# Side-chain swaps in a nanobody against a bacterial isomerase

The target is 5-carboxymethyl-2-hydroxymuconate isomerase from Streptomycetaceae.

Target sequence: MPHTTVEYSGTLAEALDRPAFGKALHEALVTVAGGRADGCKTRFVRHDDLYIADGSPDRAMVHVEIALLSGRTPEVKRALTEAVLAALRENTAPTPRLEVQFSVDLRDLDRESYARHEEPRTAS

Starting nanobody, numbered sequentially along the chain: QVQLVESGGGLVQAGGSLRLSCAASGRGFSDYSFGWFRQAPGKERDIVAAIFASTGLPYYADSVKGRFTISRDNAKNTVYLQMNSLKPEDTAVYYCNAIKIGEETGKQYSSWGQGTQVTVSS

Modelled complex:
Amino acid sequence: MPHTTVEYSGTLAEALDRPAFGKALHEALVTVAGGRADGCKTRFVRHDDLYIADGSPDRAMVHVEIALLSGRTPEVKRALTEAVLAALRENTAPTPRLEVQFSVDLRDLDRESYARHEEPRTAS
Amino acid sequence: QVQLVESGGGLVQAGGSLRLSCAASGRGFSDYSFGWFRQAPGKERDIVAAIFASTGLPYYADSVKGRFTISRDNAKNTVYLQMNSLKPEDTAVYYCNAIKIGEETGKQYSSWGQGTQVTVSS
């Protein structure tokens, strides 16, 4: 059920290994936070029109926003964001011509208002 | 899927050390990420350390950084938690968790050990 959005500078499209990061992200979600693998949904959003800090074209960013149902301890939440930040850096190749800002944020989904339904695959 | 057996818990005085082992049986040990969790009486189960399959990177909760070390030995199919400079607040049941996500199927394979008691006396 975790929903994750990965927003990244288009100048990082070659450096950010999106399949590898997605895999590592989902490993962290299930291992650290107890999420279900089949409920993890991650979307990658490329941005080509950005203004970062002073607007220099040598600036780039990757921002990860994770939404989880409420109820985890502060320790688990901090562990998750730190693990995901480490995985993000590990799966982004060096870009010596860019100054890259990486960030991970986590927000709780309101458990009492969250609704979901799954349509199981019926054809084998 | 793997079966997990923890060992190495016990009673130790503050300042002492213990090494916990999580022996895994079954296929594909190197494909699993592992976590150590602990639960003190009246408290929620909380993360202590983890080691991820895809990156090989360890992670530590702030309360144990510098004192605990997680490691894995693929030849012995075992994950370790070296616990140094133990404190009374480290007293808990420690659990090993193994998780793999099947690359082709997307299925989650998850296993927990039975837990091992660590008691740190002052």
């Amino acid at each position: 059920m975790p929903h994750t959005t990965v927003e990244y500078s288009g100048t990082l499209a070659e450096a950010l290994d999106r399949p590898a990061f997605g895999k590592a992200l989902h490993e962290a979600l299930v291992t650290v936070a107890g999420g279900r693998a089949d409920g993890c949904k991650t979307r990658f959003v490329r941005h080509d029109d950005l203004y970062i800090a002073d607007g220099s074209p040598d600036r780039a960013m990757v921002h990860v926003e994770i939404a989880l149902l409420s109820g985890r301890t502060p320790e688990v939440k901090r562990a998750l964001t730190e693990a995901v930040l480490a995985a993000l850096r590990e799966n982004t190749a060096p870009t010596p011509r860019l100054e890259v800002q990486f960030s991970v944020d986590l927000r709780d989904l309101d458990r009492e208002s969250y609704a979901r339904h799954e349509e199981p695959r019926t054809a084998s | 899927q793997v079966q997990l057996v923890e060992s190495g818990g016990g009673l130790v005085q503050a300042g002492g050390s213990l090494r916990l082992s999580c022996a895994a049986s079954g296929r594909g040990f190197s494909d699993y990420s592992f976590g150590w969790f602990r639960q003190a009486p009246g408290k929620e189960r909380d993360i202590v350390a983890a080691i991820f399959a895809s990156t090989g990177l360890p992670y530590y909760a702030d309360s144990v950084k510098g004192r605990f070390t997680i490691s894995r030995d693929n030849a012995k199919n075992t994950v370790y938690l070296q616990m140094n400079s133990l404190k009374p607040e480290d007293t808990a049941v420690y659990y090993c968790n193994a998780i793999k996500i099947g690359e082709e199927t997307g299925k989650q394979y998850s296993s927990w050990g039975q837990g091992t008691q660590v008691t740190v006396s002052s």

All structures and binding outcomes here are computed predictions, and none comes from an experiment.

## CDR3 and CDR2 against the target's helices

Should we worry that I99Q/Q108L might wreck binding? Yes, predicted binding is far worse than for the starting design, our first template. Binder Ile99 and Gln108 both rest against target Val30, and Gln108 also hydrogen-bonds to the backbone of target Ala37. The variant cannot be placed reliably. Losing either the hydrophobic contact or the hydrogen bond could be responsible.

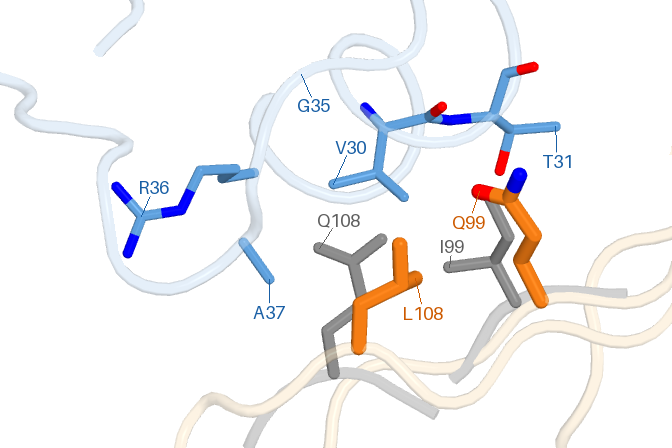
I99Q/Q108L near target Val30 and Ala37, with old side chains gray, new ones orange and target residues blue. These views use one predicted model apiece and draw its polar contacts as dashes; the text counts only contacts that most of the models share.

Does L57A sacrifice binding strength? Yes, predicted strength falls. In CDR2, Leu57 lies against target Ala86 and Glu90. The variant's position is uncertain, but alanine is probably too short to cover that stretch of helix.

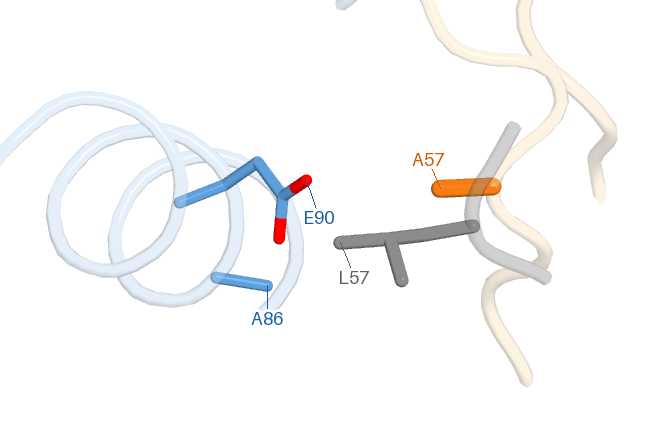
L57A beside target Ala86 and Glu90.

## Around target Glu27 and Thr31

Is S33R an upgrade or a downgrade? A large predicted downgrade. Ser33 in CDR1 only grazes target Glu27 and Thr31. Arginine could in principle pair with the glutamate, but no dependable complex emerges, suggesting too little room for it.

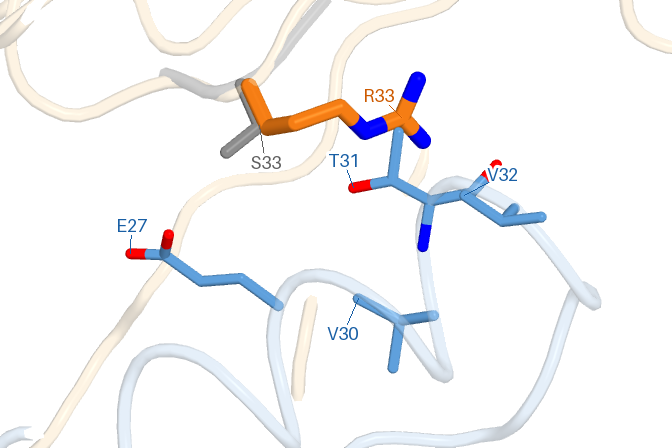
S33R laid onto the template's pose, near target Glu27 and Thr31.

Would A53T disrupt binding? No, modelled binding looks undisturbed. Ala53 in CDR2 scarcely reaches target Glu27, whereas threonine hydrogen-bonds to it through both backbone and side chain. Those bonds may only repay the cost of shedding water, and the template keeps alanine.

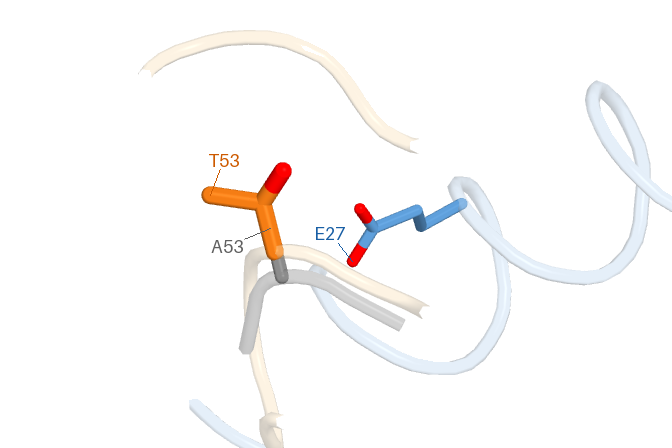
A53T beside target Glu27.

Is there reason to fear that S33Y spoils binding? Yes, binding is predicted to worsen sharply. A bulky ring replaces the serine that brushes target Glu27 and Thr31, and the binder has no clear placement. Crowding is again the likely cause.

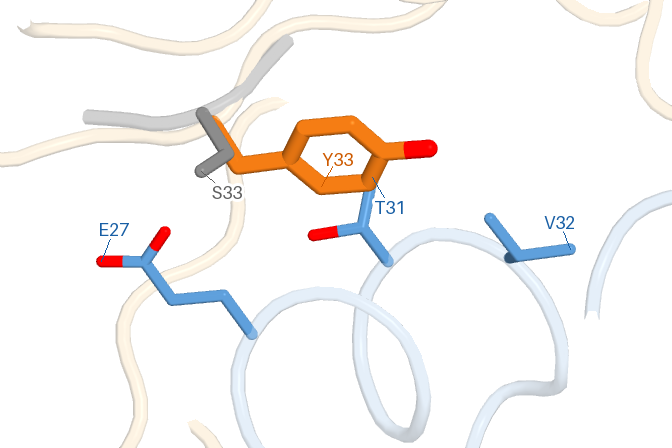
S33Y laid onto the template's pose, near target Glu27, Thr31 and Val32.

Does S33N/I99V give up binding strength? Yes, the predicted loss is large. Asparagine adds polar bulk near target Thr31, while valine shortens the side chain that meets target Val30. The resulting complex is uncertain, and this round cannot separate the two effects.

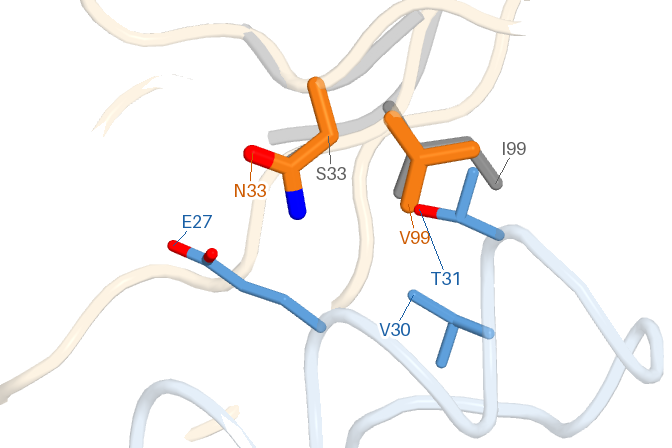
S33N/I99V laid onto the template's pose, near target Glu27, Val30 and Thr31.

For binding, is S33T a step up or down? A predicted step up, and it becomes the template. Where serine made only glancing contact, threonine hydrogen-bonds to target Glu27 and nestles against target Thr31. Its extra methyl group plausibly fills a small gap. The backbone of binder Ala53 also gains a bond to that glutamate, while binder Asp46, Ile47 and Tyr59 lose contacts with target Thr73, Val76 and Glu82, respectively.

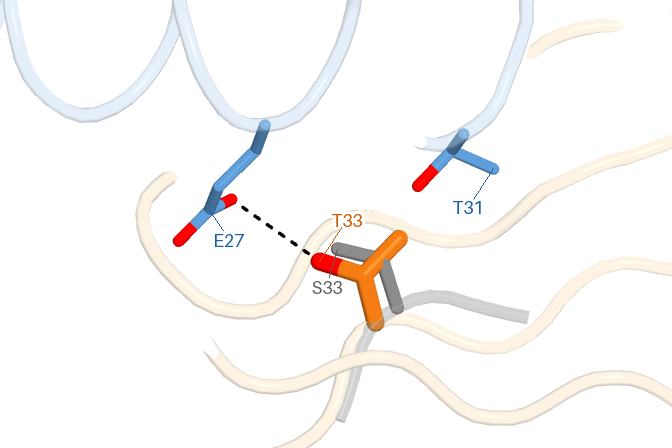
S33T beside target Glu27 and Thr31.

## The hydrophobic helix faces and their rim

Would Y59R disrupt binding? Yes, severely, according to the prediction. Tyr59 in CDR2 covers target Ala79 and Ala83, and with arginine there is no trustworthy arrangement. A charged group probably suits this nonpolar patch poorly, even with target Glu82 nearby.

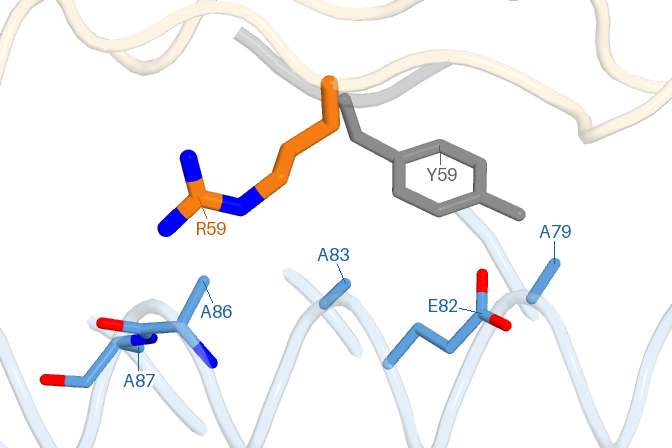
Y59R laid onto the template's pose, near target Ala79, Glu82 and Ala83.

Should we be concerned about I99K? Yes, binding is expected to be far weaker. Binder Ile99 makes a hydrophobic contact with target Val30, and the lysine variant finds no convincing fit. Burying a charge against valine would be costly, which may explain the result.

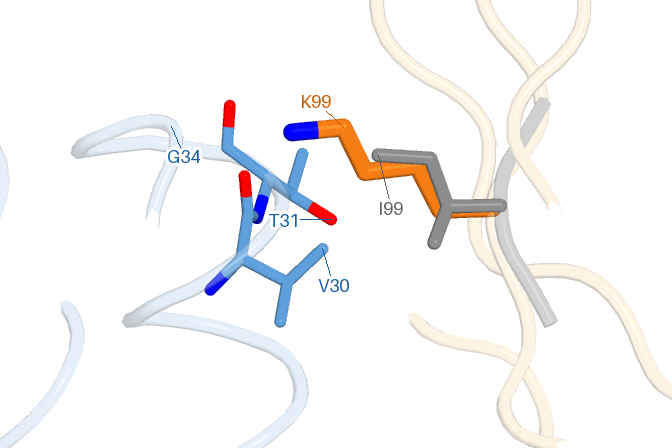
I99K laid onto the template's pose, near target Val30, Thr31 and Gly34.

Does T55L cost binding strength? Yes, computed strength drops steeply. Thr55 in CDR2 leans on target Glu90, while the variant's contacts cannot be assigned with confidence. Leucine is larger and lacks a hydroxyl, so it may fit this polar rim badly.

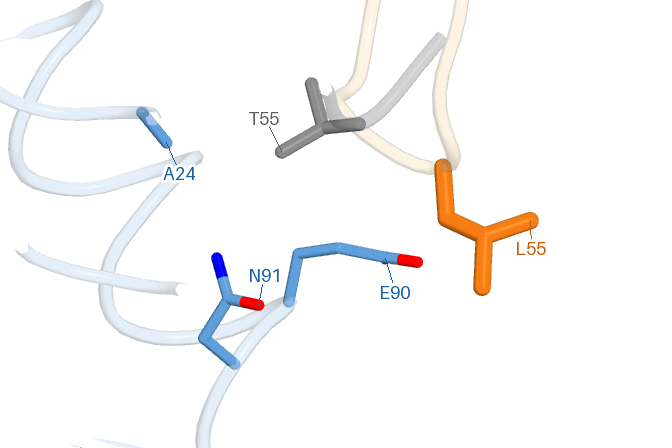
T55L laid onto the template's pose, near target Ala24, Glu90 and Asn91.

## From target Val30 to Asp38

Is K100R/Q108N an upgrade or a downgrade? A predicted upgrade, and both swaps enter the template. Binder Gln108 touched target Val30 and bonded to the backbone of target Ala37. The shorter Asn108 keeps both contacts, adds a bond to the backbone of target Gly35, and lies against target Arg36 and Ala37. Binder Gly106 gains a backbone bond with target Asp38, while binder Thr33 loses its bond to target Glu27. Neither lysine nor arginine at binder position 100 touches the target consistently, but this round alone cannot assign the credit.

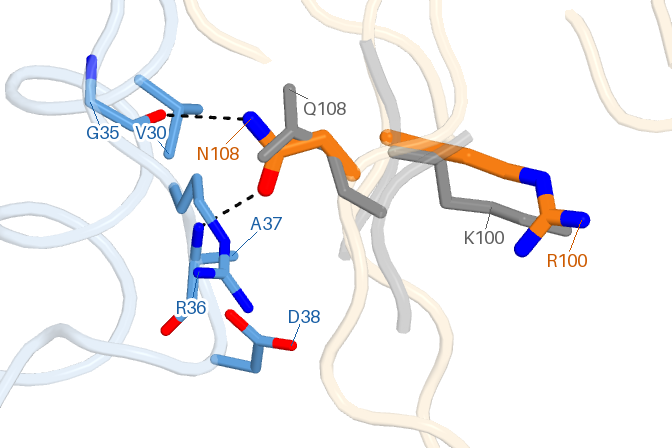
K100R/Q108N with target Val30 and Gly35 through Asp38.

Would T33N upset binding? Yes, predicted binding is much poorer. Binder Thr33 sits against target Thr31, and asparagine leaves the complex unresolved. Together with the arginine and tyrosine results, this suggests a space that accepts threonine's compact shape but little more.

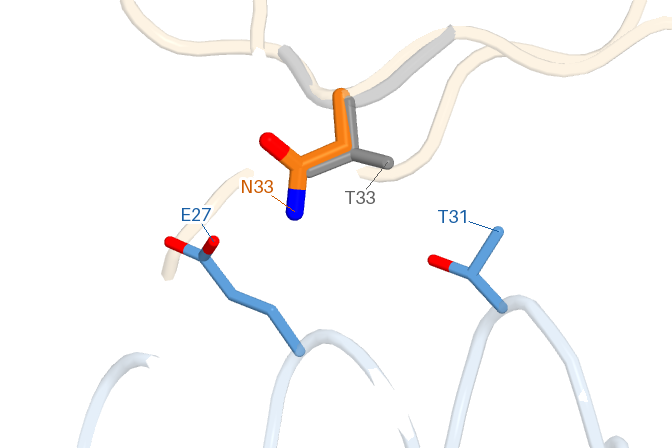
T33N laid onto the template's pose, near target Glu27 and Thr31.

Need we worry about the reversal R100K? Yes, binding is predicted to worsen, so binder Arg100 stays. Neither side chain holds a steady target contact, and the decline comes despite a new salt bridge from binder Lys107 to target Asp38. This round isolates a benefit of arginine that the contacts do not explain.

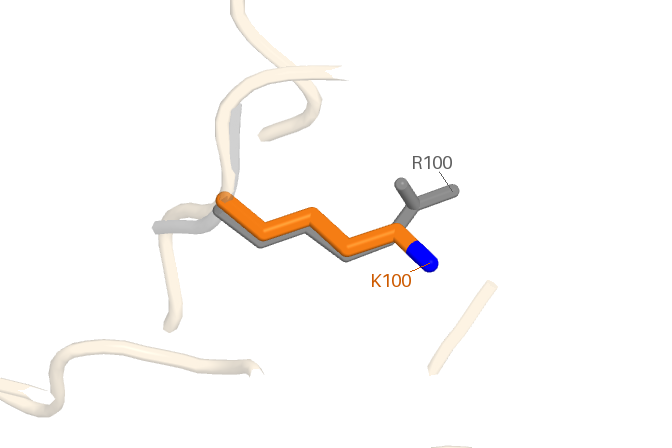
R100K, with no target residue close enough to be drawn.

Does L57V/N108H sacrifice binding strength? Yes, modelled strength falls a long way. Binder Val57 meets target Glu90, where leucine met target Ala86. Binder His108 retains target Val30 and Ala37 but loses asparagine's contacts with target Gly35 and Arg36. Elsewhere, binder Thr55 parts from target Glu90, and binder Thr33 regains its bond to target Glu27. Shortening the leucine may hurt, as with L57A, but either swap could be responsible.

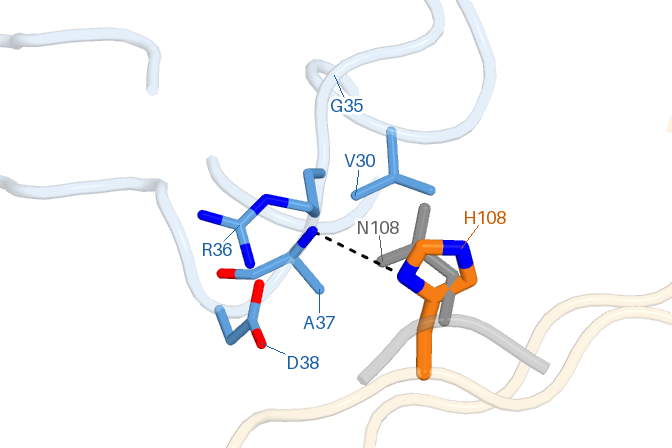
N108H with target Val30 and Gly35 through Asp38.

## Across the CDR2 and CDR3 surfaces

Is Y59M a move up or down for binding? A large predicted move up, making it the template. Binder Tyr59 was touching target Ala79, whereas methionine reaches target Val32 and Ala83, bridging two helices. Binder Asp62 also gains contact with target Arg78. A flexible, uncharged chain probably fits this hydrophobic seam better than a rigid ring or a charged arginine.

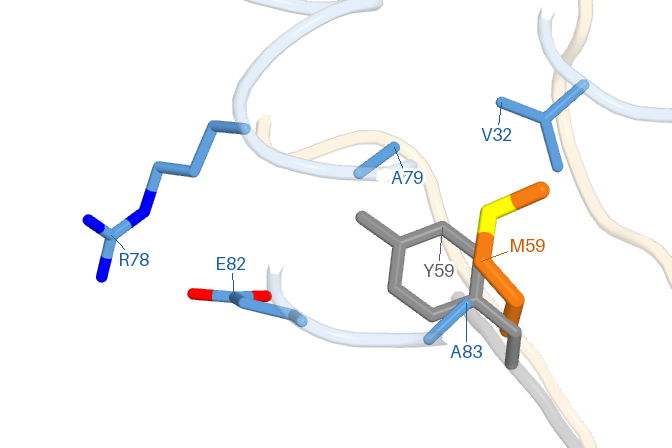
Y59M near target Val32, Arg78, Ala79 and Ala83.

Would S54E interfere with binding? Yes, the predicted damage is large. Binder Ser54 touches target Lys23 and holds target Glu27 through backbone and side-chain hydrogen bonds. The variant has no reliable placement. Glutamate removes the hydroxyl donor and likely brings two negative charges together.

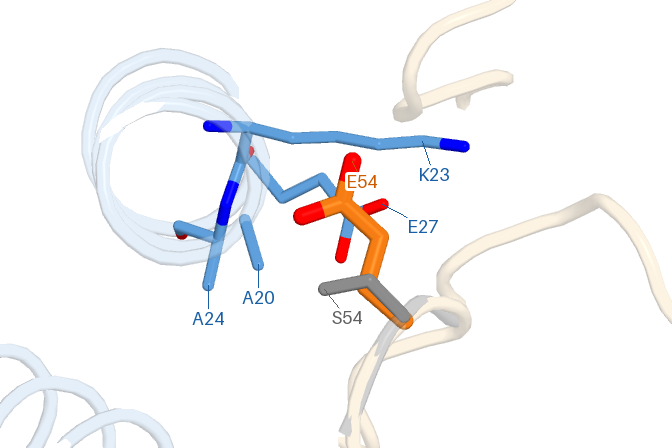
S54E laid onto the template's pose, near target Lys23 and Glu27.

Should the reversal N108Q worry us? No, it seems to leave predicted binding alone, and the template keeps Asn108. Glutamine preserves the contacts with target Ala37 and picks up target Val30, but gives up target Gly35 and Arg36. Binder Ile101 and Gly106 also lose contacts with target Val30 and Asp38, respectively. Asparagine's extra bonds thus appear to matter little here, pointing to K100R as the likelier source of the earlier paired gain.

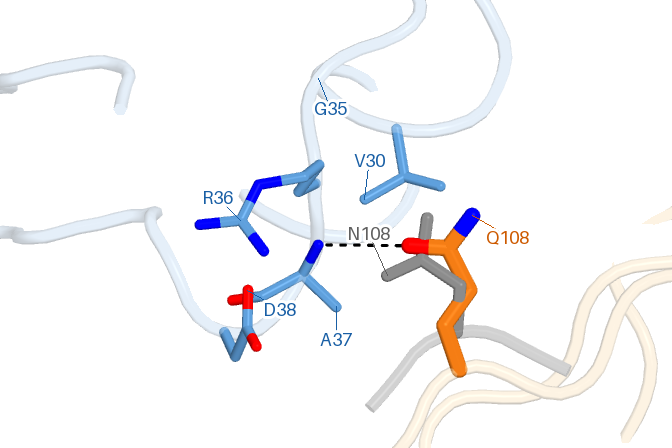
N108Q with target Val30 and Gly35 through Asp38.

## The whole interface

The best design carries S33T/Y59M/K100R/Q108N and is predicted to bind far better than the start, with a confidently modelled interface.

Final sequence: QVQLVESGGGLVQAGGSLRLSCAASGRGFSDYTFGWFRQAPGKERDIVAAIFASTGLPMYADSVKGRFTISRDNAKNTVYLQMNSLKPEDTAVYYCNAIRIGEETGKNYSSWGQGTQVTVSS

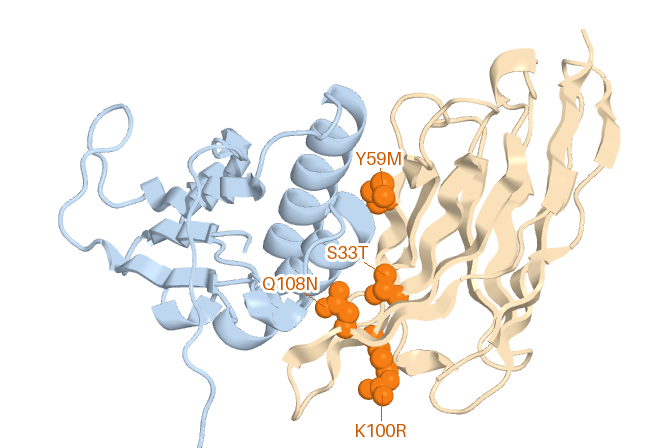
The final complex, with the target pale blue, the binder pale orange and side chains that differ from the start as orange spheres.

The predictions favor hydrophobic coverage of the target's helices. Binder Met59 and the untested Phe52 span target Val32 and Ala83, binder Leu57 covers target Ala86, and binder Ile99 and Ile101 meet target Val30.

Around these, they favor small hydroxyl-bearing residues on the binder: Thr33 against target Thr31, Ser54 bonded to target Glu27, and Thr55 beside target Glu90. In CDR3, either asparagine or glutamine at 108 can bond to the target's backbone, and arginine is preferred to lysine at 100 for reasons that remain unclear.

They disfavor anything larger than threonine at binder position 33, a shortened side chain at 57, positive charge at 59 or 99, glutamate at 54 and leucine at 55.